Fitting a nanobody to a putative sterol carrier protein

The surface this nanobody covers is a mostly helical patch on a putative sterol carrier protein from Flammeovirgaceae, where hydrophobic side chains lie among threonines and a few other polar residues. The structures are computed rather than measured, and so is every effect on binding, which reflects how a structure prediction model judges the interface.

Target sequence: MENVTVEEIMKSYQVRFLKDKAEGKTLCIQFDISGEGGKAFTLQIQNGTLETIEGLEGNADCVMSATAENYIQLETGVLNPVTAMFTGKVKASNMLKVTEFTSLFRGFVSVKNEGLI

Starting nanobody: QVQLQESGGGLVQAGGSLRLSCAASGNISSIYVMGWYRQAPGKEREFVASILREREIDYADSVKGRFTISRDNAKNTVYLQMNSLKPEDTAVYYCAVIQLIKGQQYPFSWYWGQGTQVTVSS

A model of the two together, with the target as the first chain:
């Protein structure tokens, strides 16, 4: 997976979103992606609807923190998620909310391989 | 449902060695990552070393070349061999484990030991 950017991953969530699984759910996840090529953004899920917001907005259920390099490696499958969490390369303020979040989206690699992004 | 028992801490002179052990018990069939964190007085708990299965090993930069992590899967035990110890290695060392459910990445659970004190004198 070459030339992947944080911006591309951020935009991919709309395509990856599993609307039917998100019905009746409210979830706010903030992404604090630091370093060169990083950016802060918020994914707000509300009753089957996904909104992407620039910046760290609202009252987050979870804040995900990583450098841009580590975040890209995580989303492209280079970095094992459990190892990333154990070593602190990717941090999450609430792991139960990470679990809920991941259940509402398809993987970045899967969607990219299908040509949908 | 995982219990962790640490041992091997103590007082040692700078340049010396210690070997820490952590045995996991309880519902251990899906333990995925085992490793060590440490916390010095007045500092945040920091990563030291981890081992995924027997092959994927990571170390904090501050301990590379001095510490060696290893794992005995038959005993569900992780070891930390600490050589060339320095006063700055003084901390409470915590065993930590991540357990997965049936090979899934999520959900998973963290488990922590009670900690064992390592003190390195000048």
């Amino acid at each position: 997976m070459e030339n992947v950017t944080v911006e591309e991953i951020m935009k991919s969530y709309q395509v990856r979103f599993l609307k039917d699984k998100a019905e009746g759910k409210t979830l706010c996840i903030q992404f604090d992606i630091s370093g060169e090529g990083g950016k802060a953004f918020t994914l707000q899920i509300q009753n089957g609807t996904l909104e992407t917001i620039e910046g760290l907005e609202g009252n987050a259920d979870c804040v995900m923190s990583a450098t841009a390099e580590n975040y890209i490696q995580l989303e492209t499958g280079v970095l094992n998620p459990v190892t990333a969490m154990f070593t602190g390369k990717v941090k999450a303020s609430n792991m139960l909310k990470v679990t809920e979040f991941t259940s509402l989206f398809r993987g970045f690699v899967s969607v990219k391989n299908e040509g949908l992004i | 449902q995982v219990q962790l028992q640490e041992s091997g801490g103590g007082l040692v002179q700078a340049g010396g060695s210690l070997r820490l052990s952590c045995a996991a018990s309880g519902n251990i069939s899906s333990i995925y990552v085992m490793g060590w964190y440490r916390q010095a007085p007045g500092k945040e708990r920091e990563f030291v070393a981890s081992i995924l299965r027997e092959r994927e090993i990571d170390y904090a930069d501050s301990v590379k070349g001095r510490f060696t992590i290893s794992r005995d899967n038959a005993k569900n035990t992780v070891y930390l061999q600490m050589n060339s110890l320095k006063p700055e290695d003084t901390a409470v060392y915590y065993c930590a484990v991540i357990q997965l459910i049936k090979g899934q990445q999520y959900p998973f659970s963290w488990y922590w030991g009670q900690g064992t004190q390592v003190t390195v004198s000048s």

Residues are numbered sequentially along each chain, not by an antibody scheme. At the start, the binder's V33, Y37, F47, S50, A96, I98 and W110 surround the target's F86, while its Y106 and F108 together cover target P81, V82, M85, M95 and T99. Each step mutates the parent, meaning the best binder so far, and is compared with it.

What does G35S+S50T+D58E+I98V do? In the parent, G35 grazes target F86, S50 rests against it, D58 meets target T87, and I98 spans target V82 and F86. Computed binding goes down sharply. The variant cannot be placed reliably on the target, so crowding around F86 is only a possible explanation, and the starting design remains the parent.

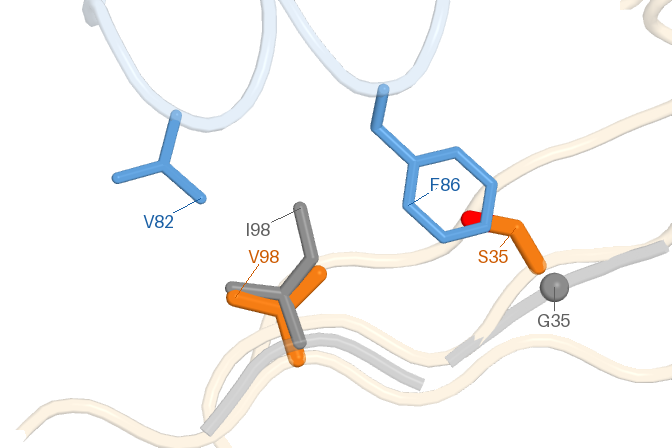
I98V and G35S overlaid on the parent's pose near target V82 and F86, with old side chains gray, new ones orange and target residues blue. Only one of the repeated predictions is pictured each time, with dashes for its possible hydrogen bonds; a bond that most other predictions lack is treated as absent in the text.

What happens with V33L, at a CDR1 position that touches target F86? The mutation is predicted to be advantageous and is carried forward. L33 reaches target V82 as well as F86, and binder L52 gains contact with target N80. The longer leucine probably fills hydrophobic space that valine leaves open.

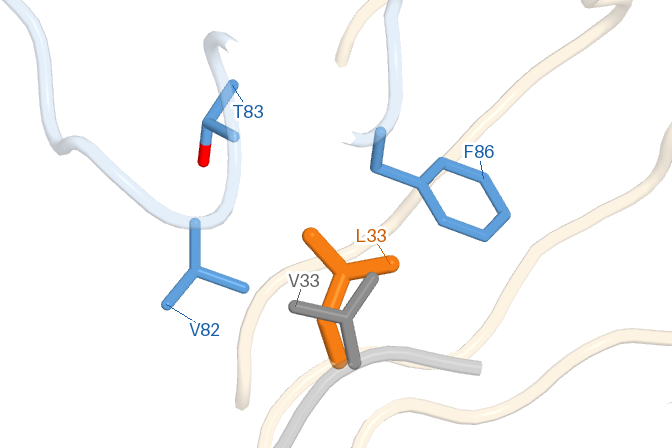
V33L beside target V82, T83 and F86.

How does P107D+F108V+W110Q fare in CDR3? P107 lies against target T99, F108 against target V82, M85 and M95, and W110 against target F86. Computed binding goes down, and the parent stays. The new residues only brush T99, V82 and F86, respectively. Losing two large aromatic surfaces is a plausible cause, though the step does not separate the three mutations.

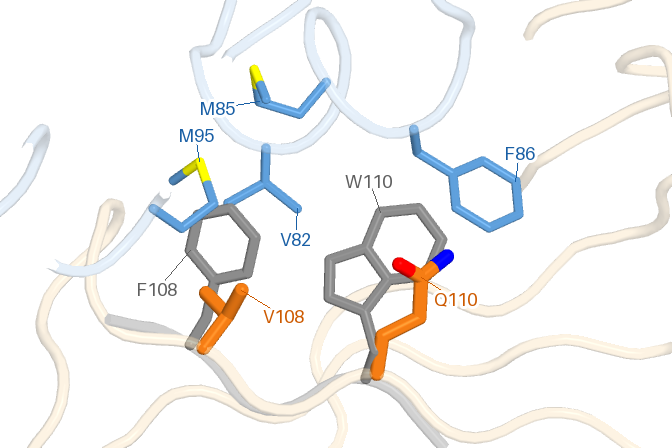
F108V and W110Q with target V82, M85, F86 and M95.

What follows from Y32I+S50T+D58Y+W110Y? Y32 hydrogen-bonds to target N80 and touches V82, S50 and W110 both meet target F86, and D58 contacts target T87 and forms a salt bridge with K89. The set is predicted to be severely damaging and is dropped. No dependable bound structure emerges, so lost polar bonds cannot be told apart from disturbed packing.

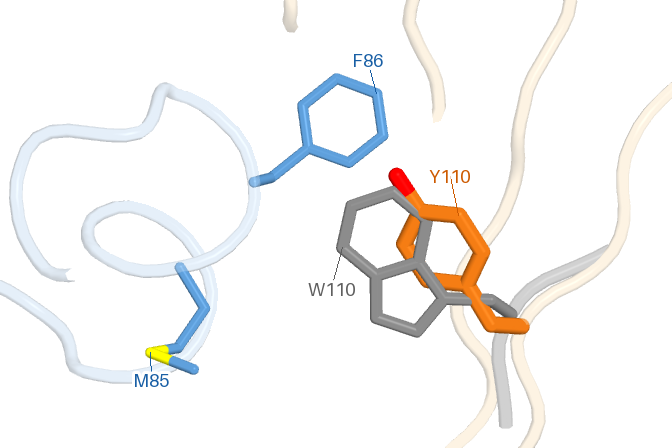
W110Y overlaid on the parent's pose beside target M85 and F86.

What does S50T do alone, where the CDR2 serine sits against target F86? Computed binding falls steeply, and serine is kept. The model finds no convincing placement for the variant. Threonine retains the hydroxyl and adds just a methyl group, which suggests that there is no room for a branch here. This mutation could be enough to explain both earlier sets that contain it.

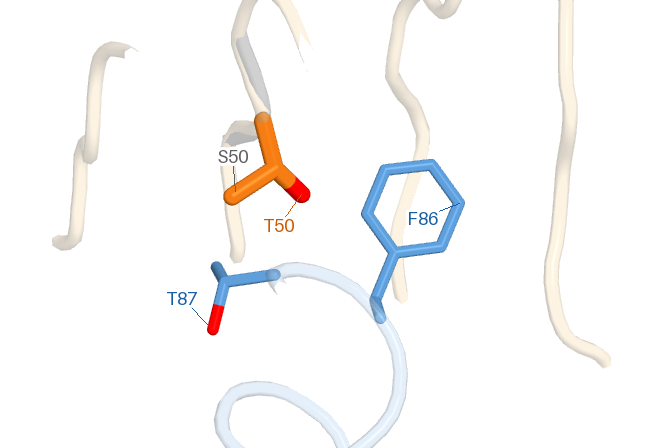
S50T overlaid on the parent's pose near target F86 and T87.

What about Q105P, at a CDR3 glutamine with no lasting target contact? It is predicted to be tolerated, with about the same computed binding, and is not adopted. The proline settles against target P81 while binder L52 loses target N80, so the gain and loss may cancel.

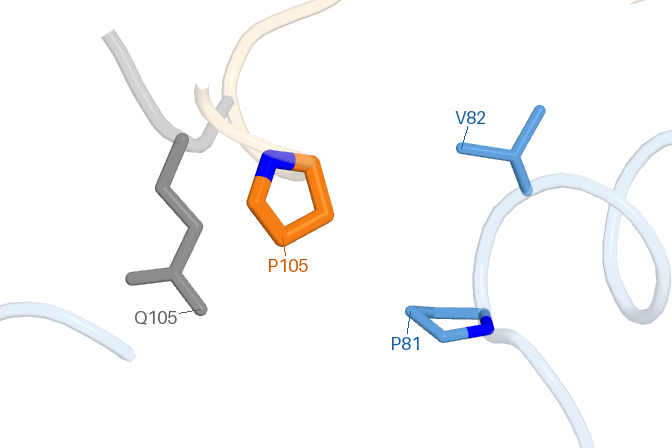
Q105P beside target P81 and V82.

How does the interface respond to W110V, which replaces a tryptophan lying on target F86? The mutation is predicted to be highly damaging, so tryptophan stays. There is no trustworthy pose to inspect, but valine is probably too small to replace the broad ring as a wall around F86, even though it is hydrophobic.

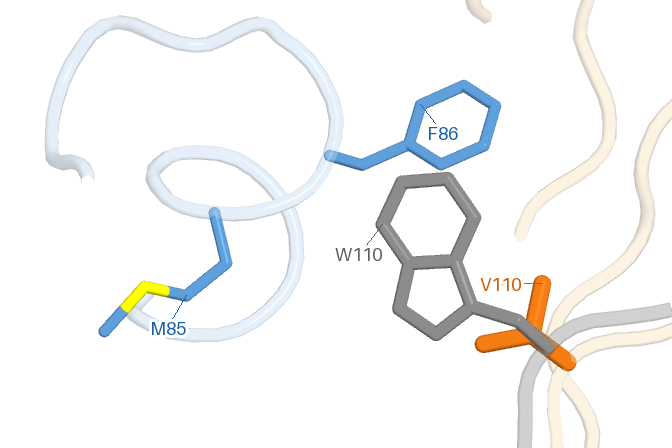
W110V with target M85 and F86.

What is the effect of E56D, where the CDR2 glutamate skims target N80 and T83? Computed binding is essentially unchanged, and the parent is retained. The shorter aspartate has no persistent contact, and binder Q105 picks up target V82. The glutamate's light touch seems to contribute little.

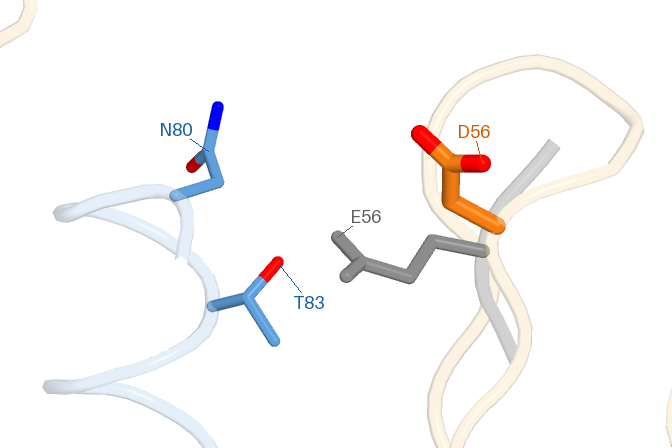
E56D near target N80 and T83.

What comes of F108W, at the phenylalanine covering target V82, M85 and M95? It is predicted to be tolerated, without a gain that would replace the parent. Tryptophan covers the same residues. The flexible methionines may accommodate either ring without rewarding the extra bulk.

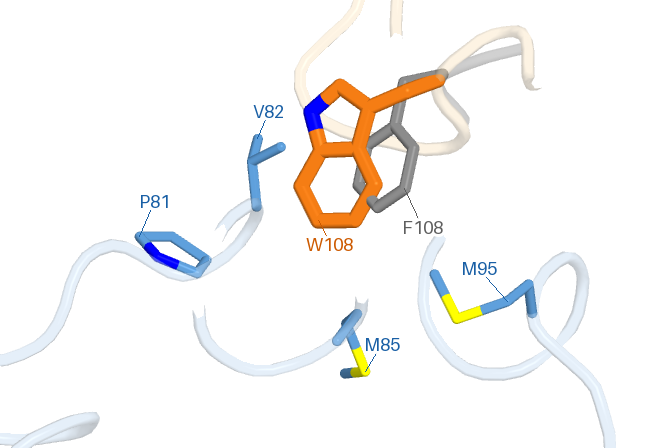
F108W among target P81, V82, M85 and M95.

Where does Y32W+L33V+S50H+Y106N lead? Y32 engages target N80 and V82, L33 target V82 and F86, S50 target F86, and Y106, in this parent, target P81 and T102. Computed binding goes down a long way, and the set is discarded. With no reliable complex the cause is uncertain, but the set undoes the helpful leucine and puts a ring where even threonine seems too large.

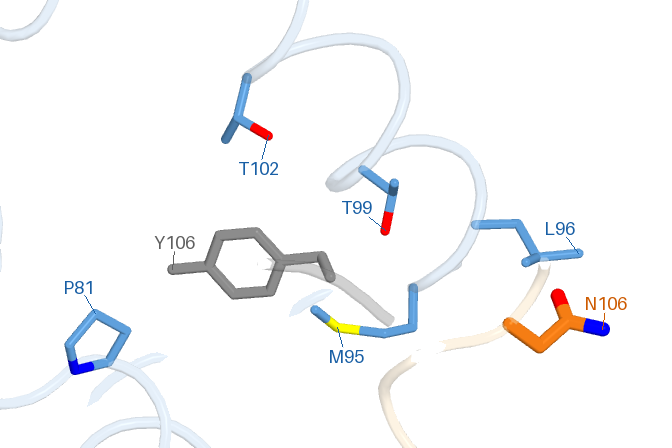
Y106N overlaid on the parent's pose near target P81, M95, T99 and T102.

How does G35V+S50L+Y106S compare? G35 lightly touches target F86, S50 lies against it, and Y106 meets target P81 and T102. The combination is predicted to be strongly damaging and is left behind. Its position on the target is unresolved. Valine and leucine may take space that F86 needs, and losing the tyrosine ring could add to the cost.

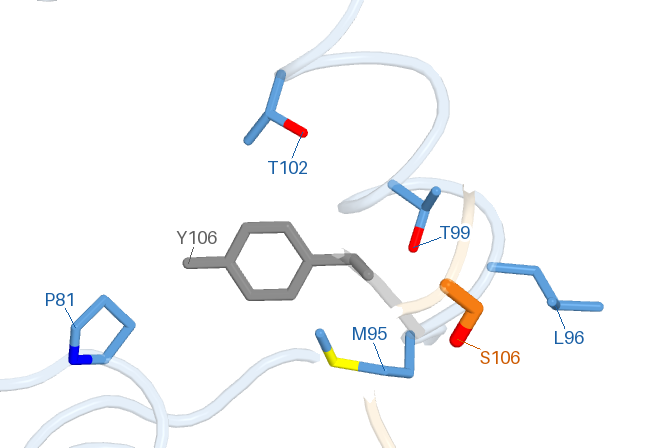
Y106S overlaid on the parent's pose near target P81, M95, T99 and T102.

What results from L33Y+G35K+L52F+Y106A? L33 contacts target V82 and F86, G35 just reaches F86, L52 leans on target N80, and Y106 on target P81 and T102. Computed binding drops heavily, and the parent stands. Again there is no credible pose. A long, charged lysine beside F86 would suit that hydrophobic site poorly, but any of the four mutations may contribute.

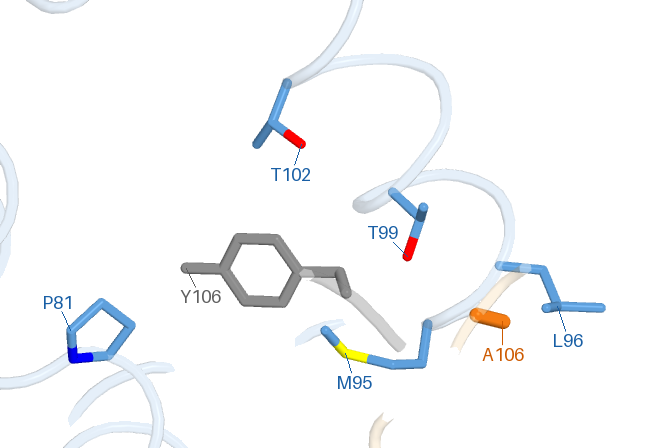
Y106A overlaid on the parent's pose near target P81, M95, T99 and T102.

What does S30G+Q104N+Q105P+P107D bring? S30, Q104 and Q105 make no sustained target contact, while P107 rests on target T99. Computed binding goes up, and all four mutations enter the parent. P105 lies against target P81, D107 keeps the T99 contact, and binder Y106 gains a backbone hydrogen bond to T99, while G30 and N104 have no regular partner. Moving the proline may reshape CDR3 to suit the target helix. No single mutation earns the credit, since Q105P alone is neutral and P107D has appeared only in company.

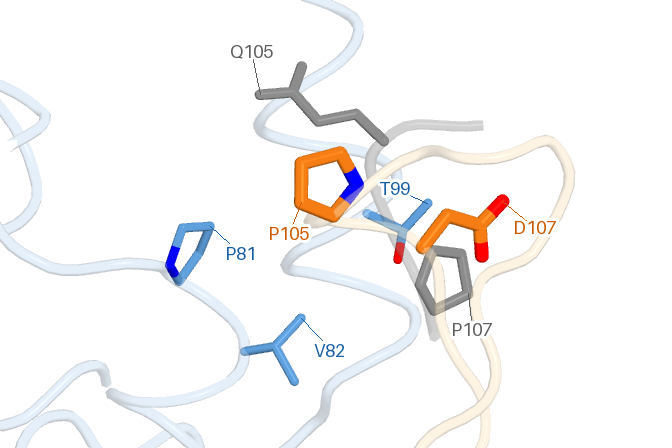
Q105P and P107D near target P81, V82 and T99, with the old binder overlaid on the new pose.

What happens with Y32F+P105G+Y106W+W110G? Y32 bonds to target N80 and touches V82, P105 meets target P81, Y106 engages target P81, T99 and T102, and W110 covers target F86. The set is predicted to be very damaging and is not kept. F32 and G110 lose their hold, G105 only grazes P81, and binder D107 leaves T99. Yet W106 spreads over target L74, P81, M85, V98 and T102, and binder L33, L100 and N104 gain contacts. These additions apparently cannot repay the losses, among which W110 is a likely factor given the result of W110V.

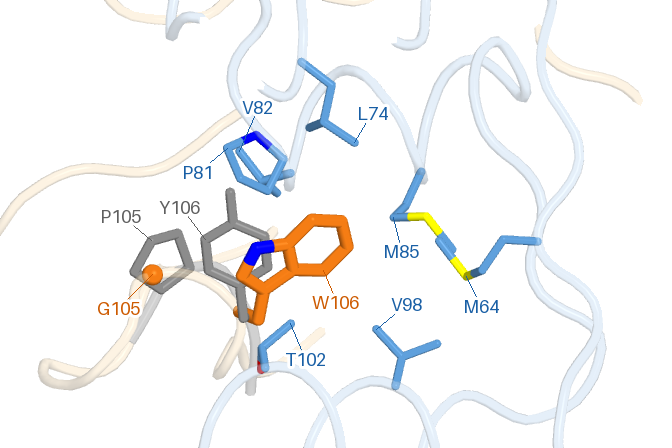
Y106W and P105G with target L74, P81, M85, V98 and T102.

What does L33V do in this parent, where leucine touches target V82 and F86? Computed binding goes down sharply, so leucine stays. Valine still touches both residues, and the contacts therefore do not explain the size of the drop. The direction agrees with the earlier V33L step and suggests that leucine fits more snugly.

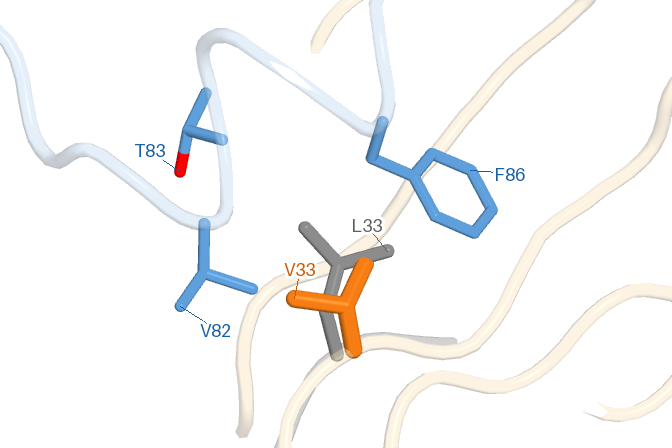
L33V beside target V82, T83 and F86.

How does L33V+I98A+Q99K fare? L33 and I98 each contact target V82 and F86, whereas binder Q99 has no stable target partner. The combination is predicted to be severely damaging, and the parent is unchanged. V33 retains both contacts and A98 only F86, while binder W110 gains target M85 and binder D107 loses target T99. L33V alone could account for the fall, so little can be concluded about the other two mutations.

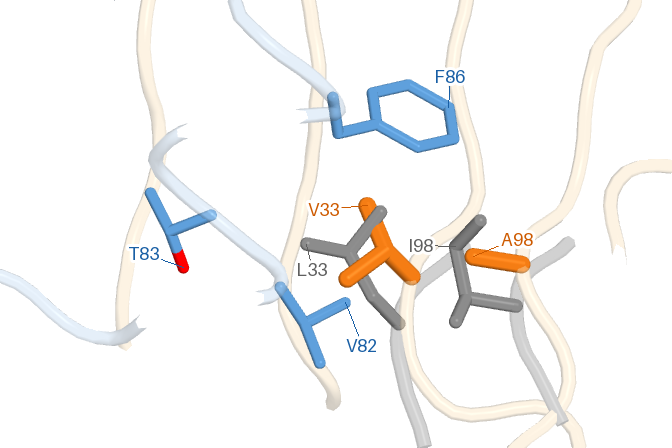
L33V and I98A with target V82, T83 and F86.

What follows from R55G+I98A+K102S? I98 sits against target V82 and F86, while R55 in CDR2 and K102 in CDR3 make no consistent contact. The set is predicted to be advantageous and becomes the parent. A98 only brushes V82, and binder D58 loses its packing against target T87. However, binder N104 now hydrogen-bonds to target T102, and binder Y106 gains target M85 and V98. A smaller residue at binder position 98 may let CDR3 settle closer, although removing two positive charges could also matter.

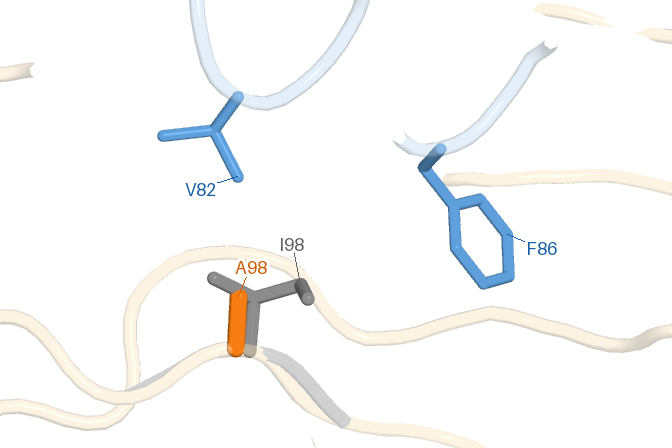
I98A beside target V82 and F86.

The best design overall carries S30G+V33L+R55G+I98A+K102S+Q104N+Q105P+P107D. Its computed binding is far above that of the start, and its interface is predicted with confidence.

Final nanobody: QVQLQESGGGLVQAGGSLRLSCAASGNISGIYLMGWYRQAPGKEREFVASILREGEIDYADSVKGRFTISRDNAKNTVYLQMNSLKPEDTAVYYCAVAQLISGNPYDFSWYWGQGTQVTVSS

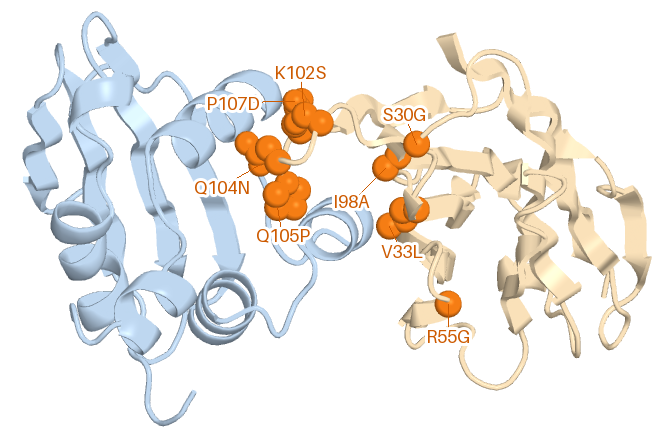
The whole final complex, with the target pale blue, the binder pale orange and side chains that differ from the start as orange spheres.

The predictions favor a binder that encloses the target's F86 in a hydrophobic pocket while leaving it room. Binder Y37, F47, A96, W110 and W112 line that pocket, and Y37 also hydrogen-bonds to the F86 backbone. Single mutations give the firmest guidance: leucine over valine at binder position 33, serine over threonine at 50, and tryptophan over valine at 110.

Beside the pocket, the predictions favor an aromatic residue at binder position 108, either phenylalanine or tryptophan, over target V82, M85 and M95. The best design also lays Y106 across target L74, P81, M85, V98 and T102, with hydrogen bonds from CDR3 to target T99 and T102 and from Y32 to target N80. Keeping binder Y32, G35 and Y106 looks prudent, though they are only ever changed alongside other residues. The changes to avoid are enlarging binder position 50, shortening 33 and stripping the ring from 110, whereas position 98 can be as small as alanine in a suitable setting.